Engineer: The target is ATP synthase F1 subunit epsilon from an unclassified Spiroplasma: MSIKLKIITPLEIFFDDDVEIVTVKTTEGYIGILEQHIPIVANLEIAQMFVKQHKKTYKLLISSGILYSTKKEVKILTDYIEYDDKAKDHLLQLAKDRHTKMTNF

The starting antibody Fv, numbered sequentially along each chain, is: VH: EVQLVESGGGLVKPGGSLKLSCAASGFIISHHWTSWVRQTPEKRLEWVATIENVNGDTYYPDSVKGRFTISRDNAKNSLYLQMSSLRSEDTAMYYCARPKGPFPAYLLGGYWGQGTSVTVSS VL: EIVLTQSPALMAASPGEKVTITCSVSLSIEDNELFWYQQKSETSPKPWIYGASKLNSGVPVRFSGSGSGTSYSLTISSMEAEDAATYYCQQTKNYRWTFGGGTKLEIK

How does it sit?

Analyst: The binding effects discussed here are predicted from structures, not measured. The Fv lies mainly against the target's strands. In CDR-H3, heavy F103 nestles among target F15, V51, Y58, L60 and Y83, flanked by heavy P102 and P104, while heavy K100 and Y106 reach target D17. CDR-H1 meets target L11, E12 and F14, CDR-H2 covers the stretch around target Y83, and the light chain borders target H54.

Engineer: What does heavy I28T/N53M do? I28 rests against target L11 and E12, with a backbone hydrogen bond to E12, and N53 hydrogen-bonds to the backbone of target Y83.

Analyst: Predicted affinity is far lower, and no reliable pose emerges. Threonine offers less nonpolar surface and methionine lacks asparagine's amide, so either could be responsible. The starting design remains the incumbent.

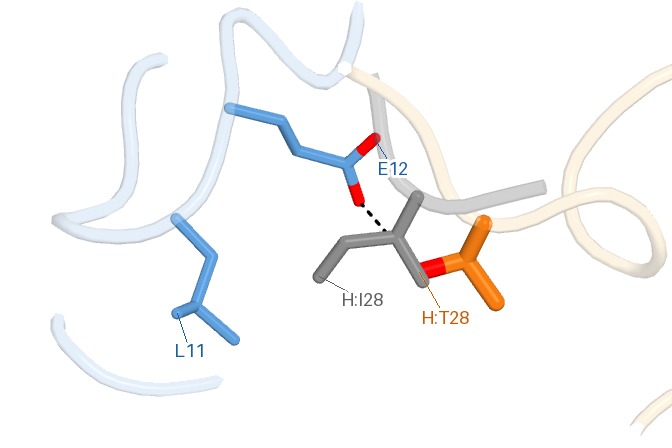
Heavy I28T beside target L11 and E12, with the old side chain gray, the new one orange and the target's residues blue. Dashes in these pictures mark polar contacts in a single prediction; the text goes by what most predictions agree on, which may be fewer bonds.

Engineer: And heavy N53L/P102Y? N53 has that same bond, and P102 lies against target F14 and F15.

Analyst: The modelled interface deteriorates sharply, leaving no trustworthy placement. Leucine cannot supply a side-chain hydrogen bond, and tyrosine may be too bulky for the proline's site.

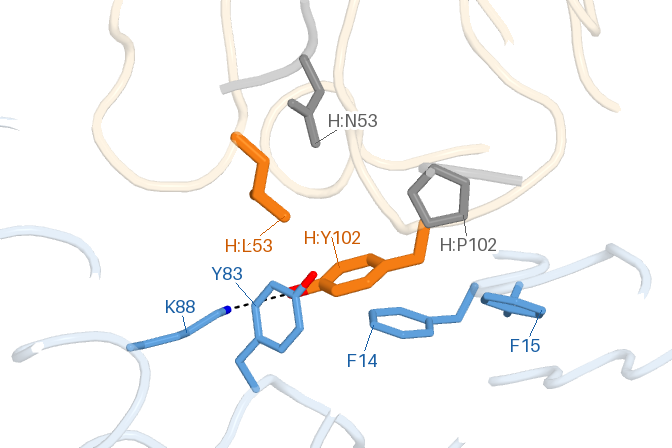
Heavy N53L/P102Y with target F14, F15 and Y83.

Engineer: Heavy F103I/P104F changes the phenylalanine in the hydrophobic cluster and the proline touching target Y58 and Y83. What happens?

Analyst: It is predicted to destabilize the complex severely, and the pose becomes uncertain. Isoleucine may fill the cluster poorly, or the added ring at 104 may crowd the target tyrosines.

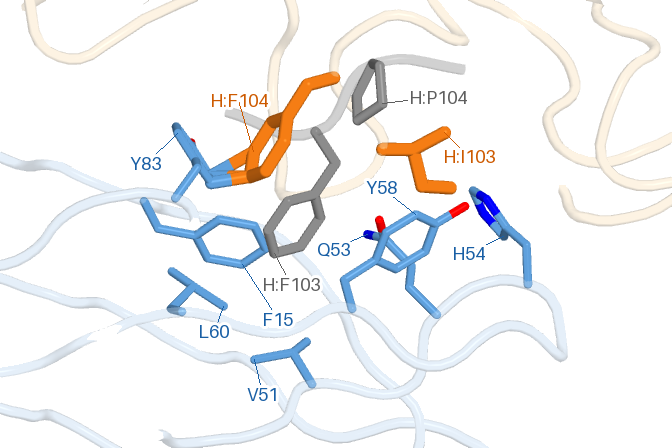
Heavy F103I/P104F among target F15, V51, Y58, L60 and Y83.

Engineer: How about heavy I29V/G101T, where neither original residue has a steady contact?

Analyst: Predicted affinity is higher, making this the incumbent. Heavy V29 stays off the target, but T101 now packs against target F15 and D17. A small side chain with both a methyl and a hydroxyl plausibly suits that half-nonpolar, half-charged spot, although the two mutations are not separated.

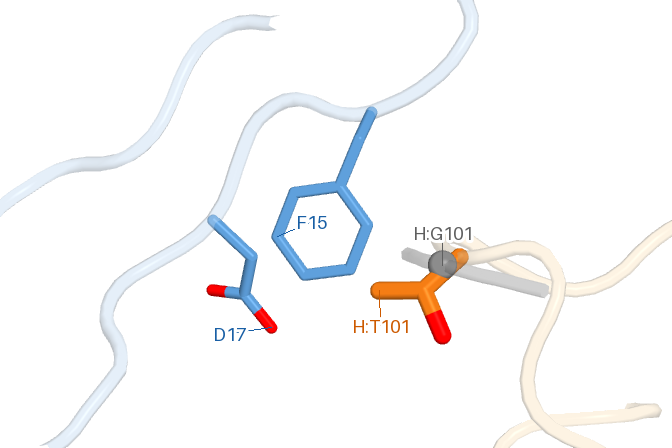
Heavy G101T next to target F15 and D17.

Engineer: What about heavy S30G/E52D? In the incumbent, neither S30 nor E52 touches the target consistently.

Analyst: The modelled interface improves, and both mutations carry forward. The new residues make no steady contacts either. Elsewhere, heavy V54 gains target Y83, heavy F103 gains target Q53, and the backbone of heavy A105 bonds to target Y58. Heavy H32 loses a hydrogen bond to target E12, and heavy K100 its salt bridge to target D17. The benefit may come from the loops settling differently.

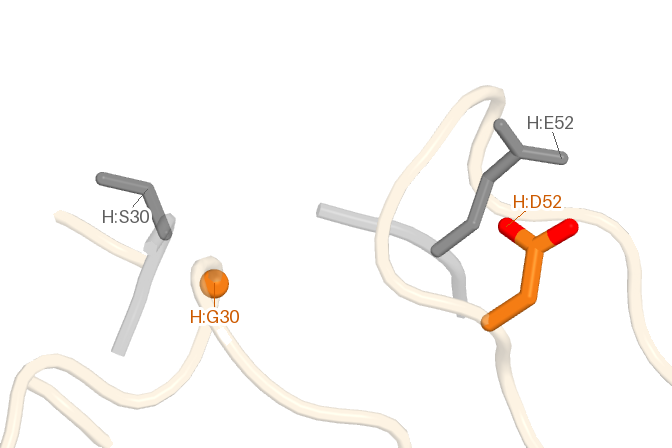
Heavy S30G/E52D, with no target residue close enough to draw.

Engineer: Heavy P99L/G109M alters two CDR-H3 residues without steady target contacts. How does it compare?

Analyst: This pair is predicted to strengthen binding and joins the incumbent. Neither new side chain engages the target. However, heavy H32 regains target E12 and adds F14, and heavy Y106 meets target H54, while heavy F103 lets go of target Q53 and heavy P104 of target Y83. Replacing a proline and a glycine changes backbone preferences, so I suspect an effect on loop shape.

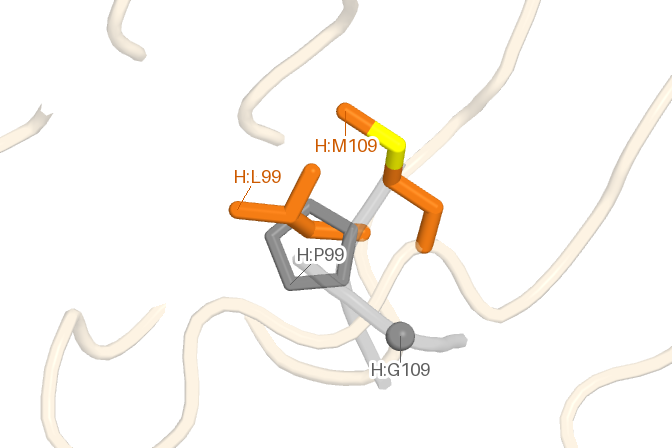
Heavy P99L/G109M, with no target residue within drawing range.

Engineer: What follows from heavy T101I/Y106F? T101 touches target F15 and D17, and Y106 sits against target Q53 and H54.

Analyst: Predicted affinity falls steeply, with no dependable pose. Both mutations remove a hydroxyl near polar target residues. Putting purely nonpolar groups beside target D17 may be costly, but I cannot divide the blame.

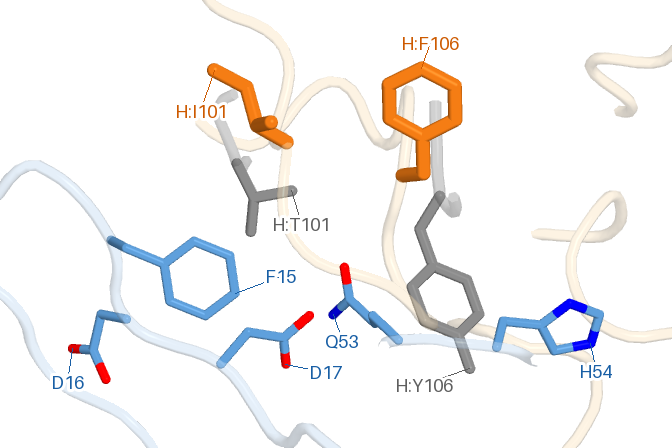
Heavy T101I/Y106F laid onto the incumbent's pose, near target F15, D17, Q53 and H54.

Engineer: Consider heavy H32Y/V54I. H32 hydrogen-bonds to target E12 and touches F14, while V54 leans on target Y83.

Analyst: Predicted affinity is essentially unchanged, so the incumbent stays. Heavy Y32 keeps the bond to target E12 and adds others to the backbone of I13 and F14. Heavy I54 still meets target Y83, but heavy P102 loses target F15. These similar side chains seem to do similar jobs, with gains and losses perhaps cancelling.

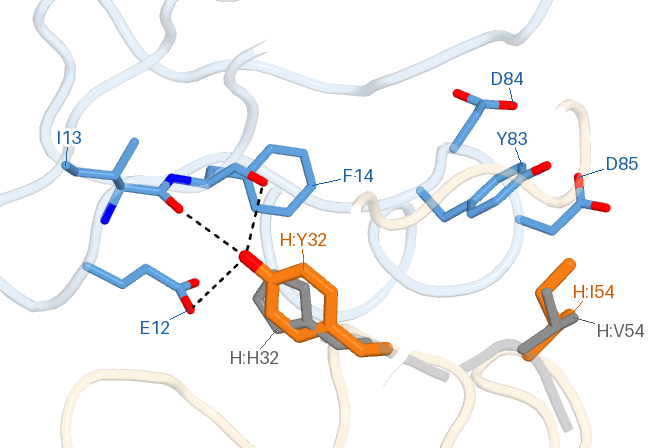
Heavy H32Y/V54I with target E12, I13, F14 and Y83.

Engineer: And heavy G26F/N55R? G26 only grazes target L11 and E12, and N55 has no regular partner.

Analyst: The modelled interface is about as good as before, and neither mutation is kept. Heavy F26 remains peripheral. Heavy R55 forms salt bridges with target D84 and D85 and lies against K86. Such bridges may gain little if water already solvates the charges, especially with a lysine alongside.

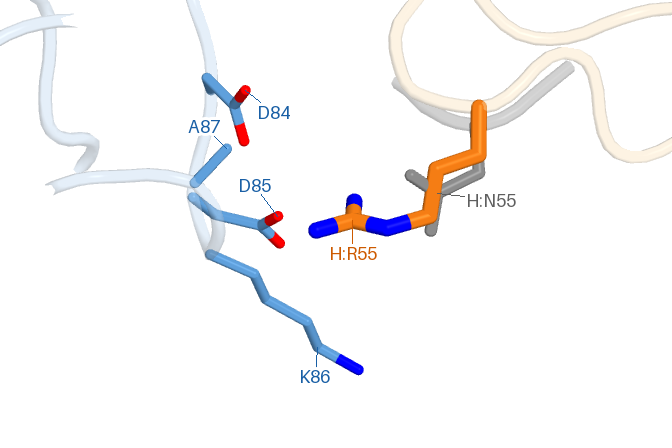
Heavy N55R near target D84, D85 and K86.

Engineer: In heavy H31F/P102W, H31 starts out hydrogen-bonded to target E12 and touching F14, and P102 lies on target F14 and F15. What is the result?

Analyst: The design is predicted to weaken binding greatly. Heavy F31 merely brushes the target and cannot make the hydrogen bond. Heavy W102 keeps target F14 but trades F15 for L60, E82 and Y83. Heavy I28, H32 and K100 also lose packing, suggesting that the larger rings disturb the fit.

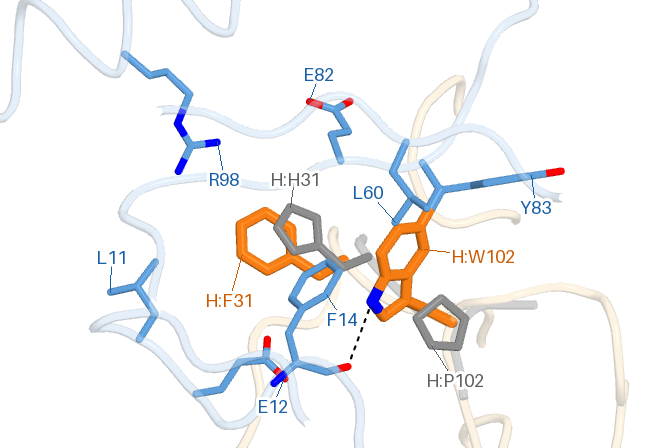
Heavy H31F/P102W with target E12, F14, L60, E82 and Y83.

Engineer: What of heavy Y106W with light N32Y? Both original residues touch target H54, and Y106 also touches target Q53.

Analyst: Predicted affinity is lower. Both new rings contact target H54, but heavy W106 misses Q53. Heavy K100 recovers its bridge to target D17, while light Y50 loses D17 and heavy H32 loses target F14. This polar edge may not accommodate both enlargements.

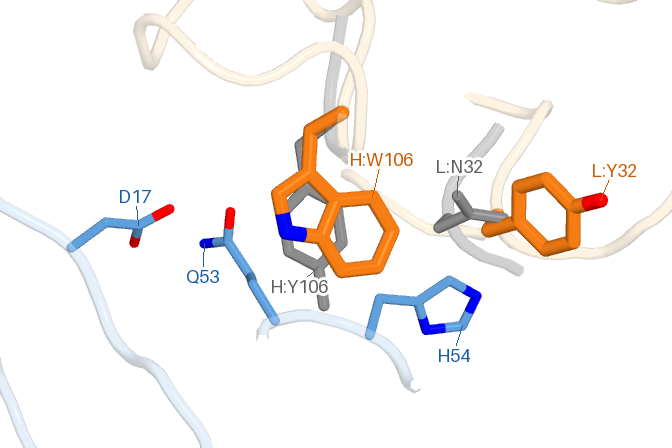
Heavy Y106W and light N32Y around target D17, Q53 and H54.

Engineer: Suppose heavy P102Y is paired with light N32F, replacing the proline on target F14 and F15 and the asparagine on target H54.

Analyst: That is predicted to destabilize the complex heavily, and no convincing pose remains. The light mutation may contribute, but an aromatic at heavy 102 again accompanies a large loss, consistent with limited room there.

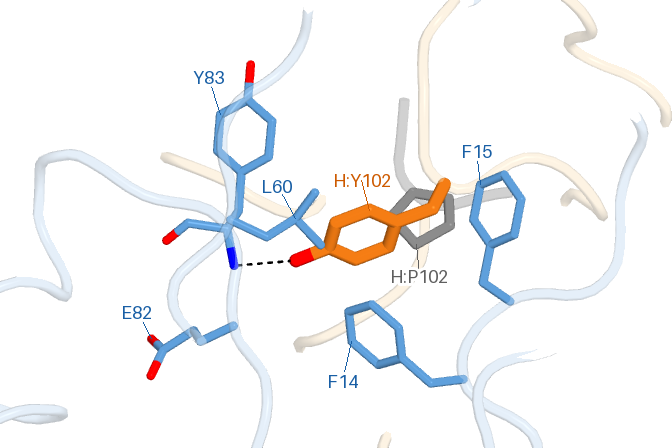
Heavy P102Y near target F14, F15 and Y83.

Engineer: How does heavy P104V with light Y50K fare? P104 touches target Y58, and Y50, a framework residue, packs against and hydrogen-bonds to target D17.

Analyst: Predicted affinity holds about level, leaving the incumbent in place. Heavy V104 preserves the target Y58 contact, and light K50 and heavy K100 both form salt bridges with target D17. Valine seems an adequate compact substitute, and the charge pairs may simply offset the tyrosine's lost contacts.

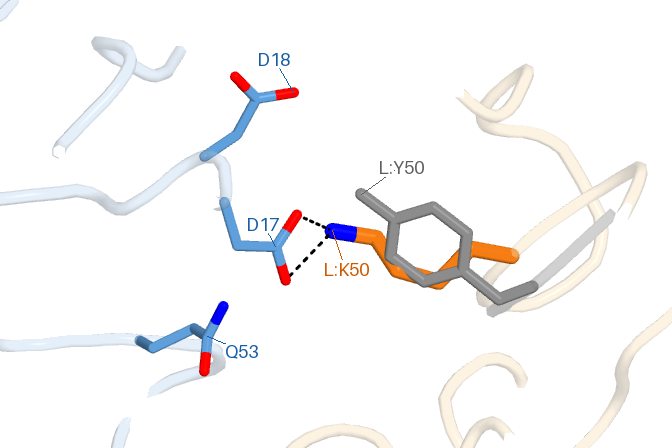
Light Y50K beside target D17, D18 and Q53.

Engineer: Take heavy P102F with light D31Y. P102 rests on target F14 and F15, and D31 hydrogen-bonds to target H54.

Analyst: The modelled interface deteriorates markedly. Heavy F102 touches target F14 and Y83 but misses F15, and light Y31 has no steady contact. Heavy H32 loses target F14, and heavy A105 its backbone bond to target Y58. The ring probably displaces CDR-H3, though the lost light-chain bond could matter too.

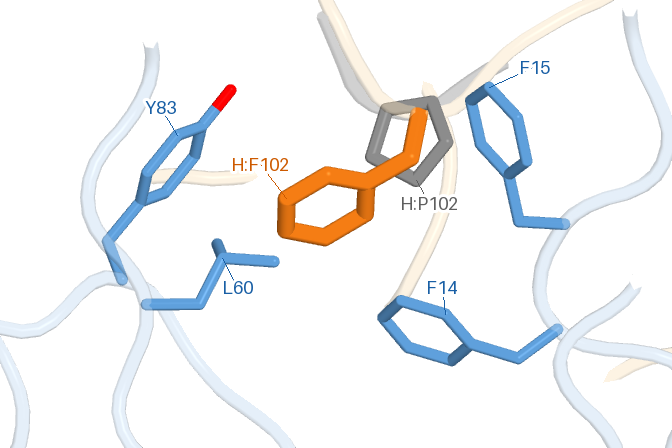
Heavy P102F with target F14, F15, L60 and Y83.

Engineer: What about heavy Y106H with light K54R? Y106 lies against target Q53 and H54, and K54 forms a salt bridge with target D18.

Analyst: There is no appreciable change in predicted affinity, and the incumbent stands. Heavy H106 exchanges its packing for a hydrogen bond to target D17. Light R54 keeps the bridge and also packs against target D18. Both retain polar chemistry, which apparently suits this acidic patch.

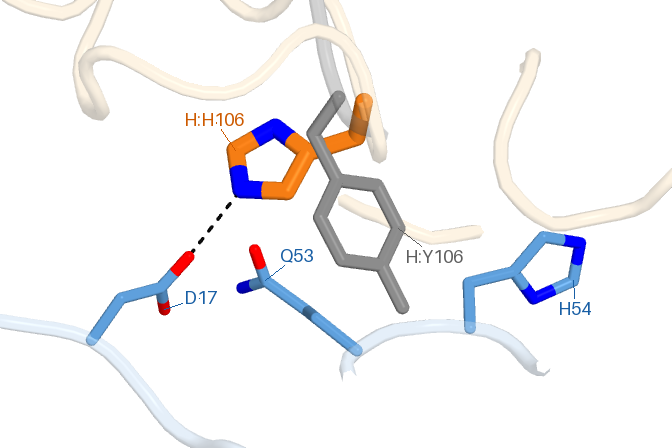
Heavy Y106H near target D17, Q53 and H54.

Engineer: And heavy N55R/R98W, at two positions with no lasting target contact?

Analyst: It is predicted to weaken binding. This time heavy R55 sits near the like charge of target K86 without bridging the aspartates. Heavy W98 stays off the target, and heavy T101 loses target D17. Since N55R also appears in a design with unchanged predicted affinity, the tryptophan may be disturbing the base of CDR-H3.

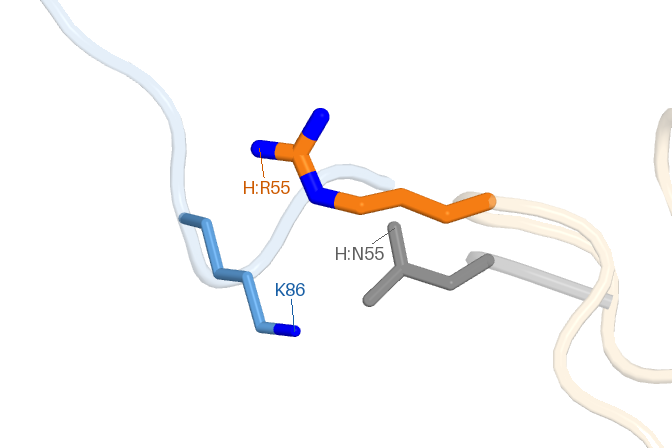
Heavy N55R next to target K86.

Engineer: What does heavy A105P with light N32D do? A105 packs against target Q53 and Y58, with a backbone hydrogen bond to Y58, and N32 touches target H54.

Analyst: The modelled interface deteriorates. Heavy P105 keeps the packing but loses the bond, plausibly because proline has no backbone NH. Light D32 retains target H54 and adds a salt bridge to K56, and heavy P104 regains target Y83, but these apparently do not compensate.

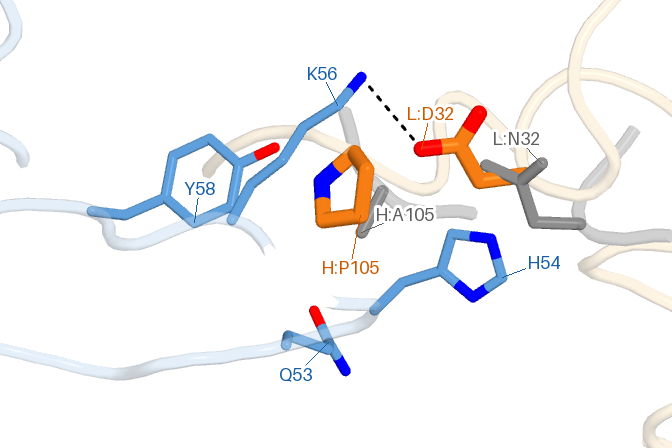
Heavy A105P and light N32D with target Q53, H54, K56 and Y58.

Engineer: How about heavy T101G/P104S? T101 packs against target F15 and D17, and P104 against target Y58.

Analyst: Predicted affinity is much lower. Heavy G101 has no steady contact, while heavy S104 hydrogen-bonds to target Q53 and, through its backbone, to Y58. Heavy P102 loses target F15, and heavy H32 and A105 also lose packing. A few contacts appear elsewhere, but they seem not to repay the lost packing and a probably floppier loop.

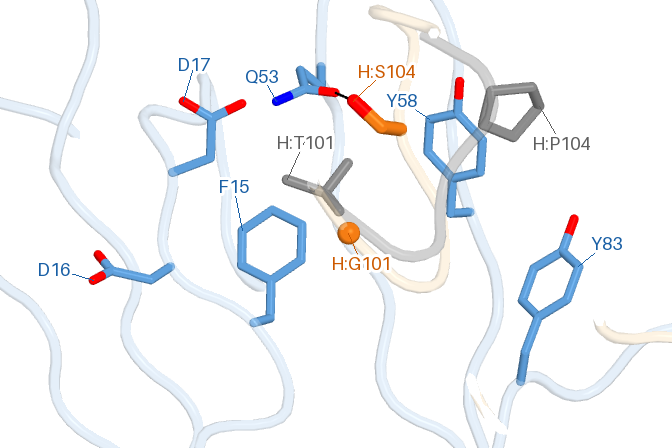
Heavy T101G/P104S with target F15, D17, Q53 and Y58.

Engineer: Which design is best overall?

Analyst: The one carrying heavy I29V/S30G/E52D/P99L/G101T/G109M, with the light chain unchanged. Its predicted affinity is far higher than the starting design's, and its pose is modelled with confidence. Only heavy T101 among the new residues steadily touches the target.

Its sequence is: VH: EVQLVESGGGLVKPGGSLKLSCAASGFIVGHHWTSWVRQTPEKRLEWVATIDNVNGDTYYPDSVKGRFTISRDNAKNSLYLQMSSLRSEDTAMYYCARLKTPFPAYLLMGYWGQGTSVTVSS VL: EIVLTQSPALMAASPGEKVTITCSVSLSIEDNELFWYQQKSETSPKPWIYGASKLNSGVPVRFSGSGSGTSYSLTISSMEAEDAATYYCQQTKNYRWTFGGGTKLEIK

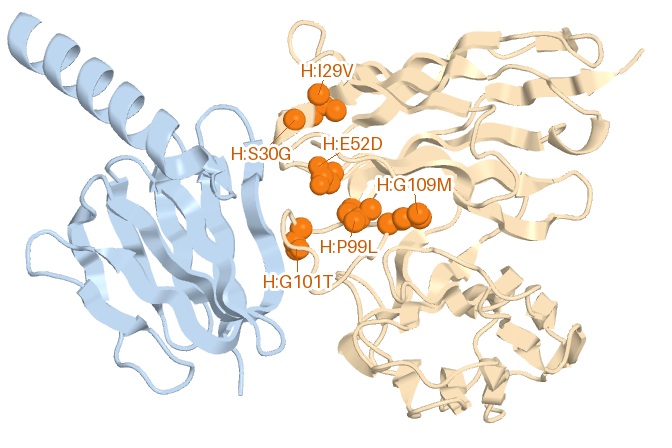
The final complex, with the target pale blue, the binder pale orange and side chains that differ from the start as orange spheres.

Engineer: So what does this target want from a binder?

Analyst: Mutations come in pairs here, so single-position lessons are inferences. The predictions favor heavy F103 in the cluster of target F15, V51, Y58, L60 and Y83, flanked by proline at heavy 102 and compact proline or valine at 104. They favor threonine at heavy 101 between target F15 and D17, and a backbone at heavy 105 able to bond to target Y58.

Around that core, they favor heavy I28 on target L11, hydrogen-bonding rings at heavy 31 and 32 for target E12, and heavy N53 with valine or isoleucine at 54 near target Y83. Target D17, D18, Q53 and H54 suit polar partners: tyrosine or histidine at heavy 106, light D31 and N32, tyrosine or lysine at light 50, and a positive charge at light 54. Loop residues off the interface also deserve attention.

The predictions argue against aromatics at heavy 102, proline at heavy 105, stripping polar groups from the rim, and counting on extra salt bridges to make up for a disturbed fit.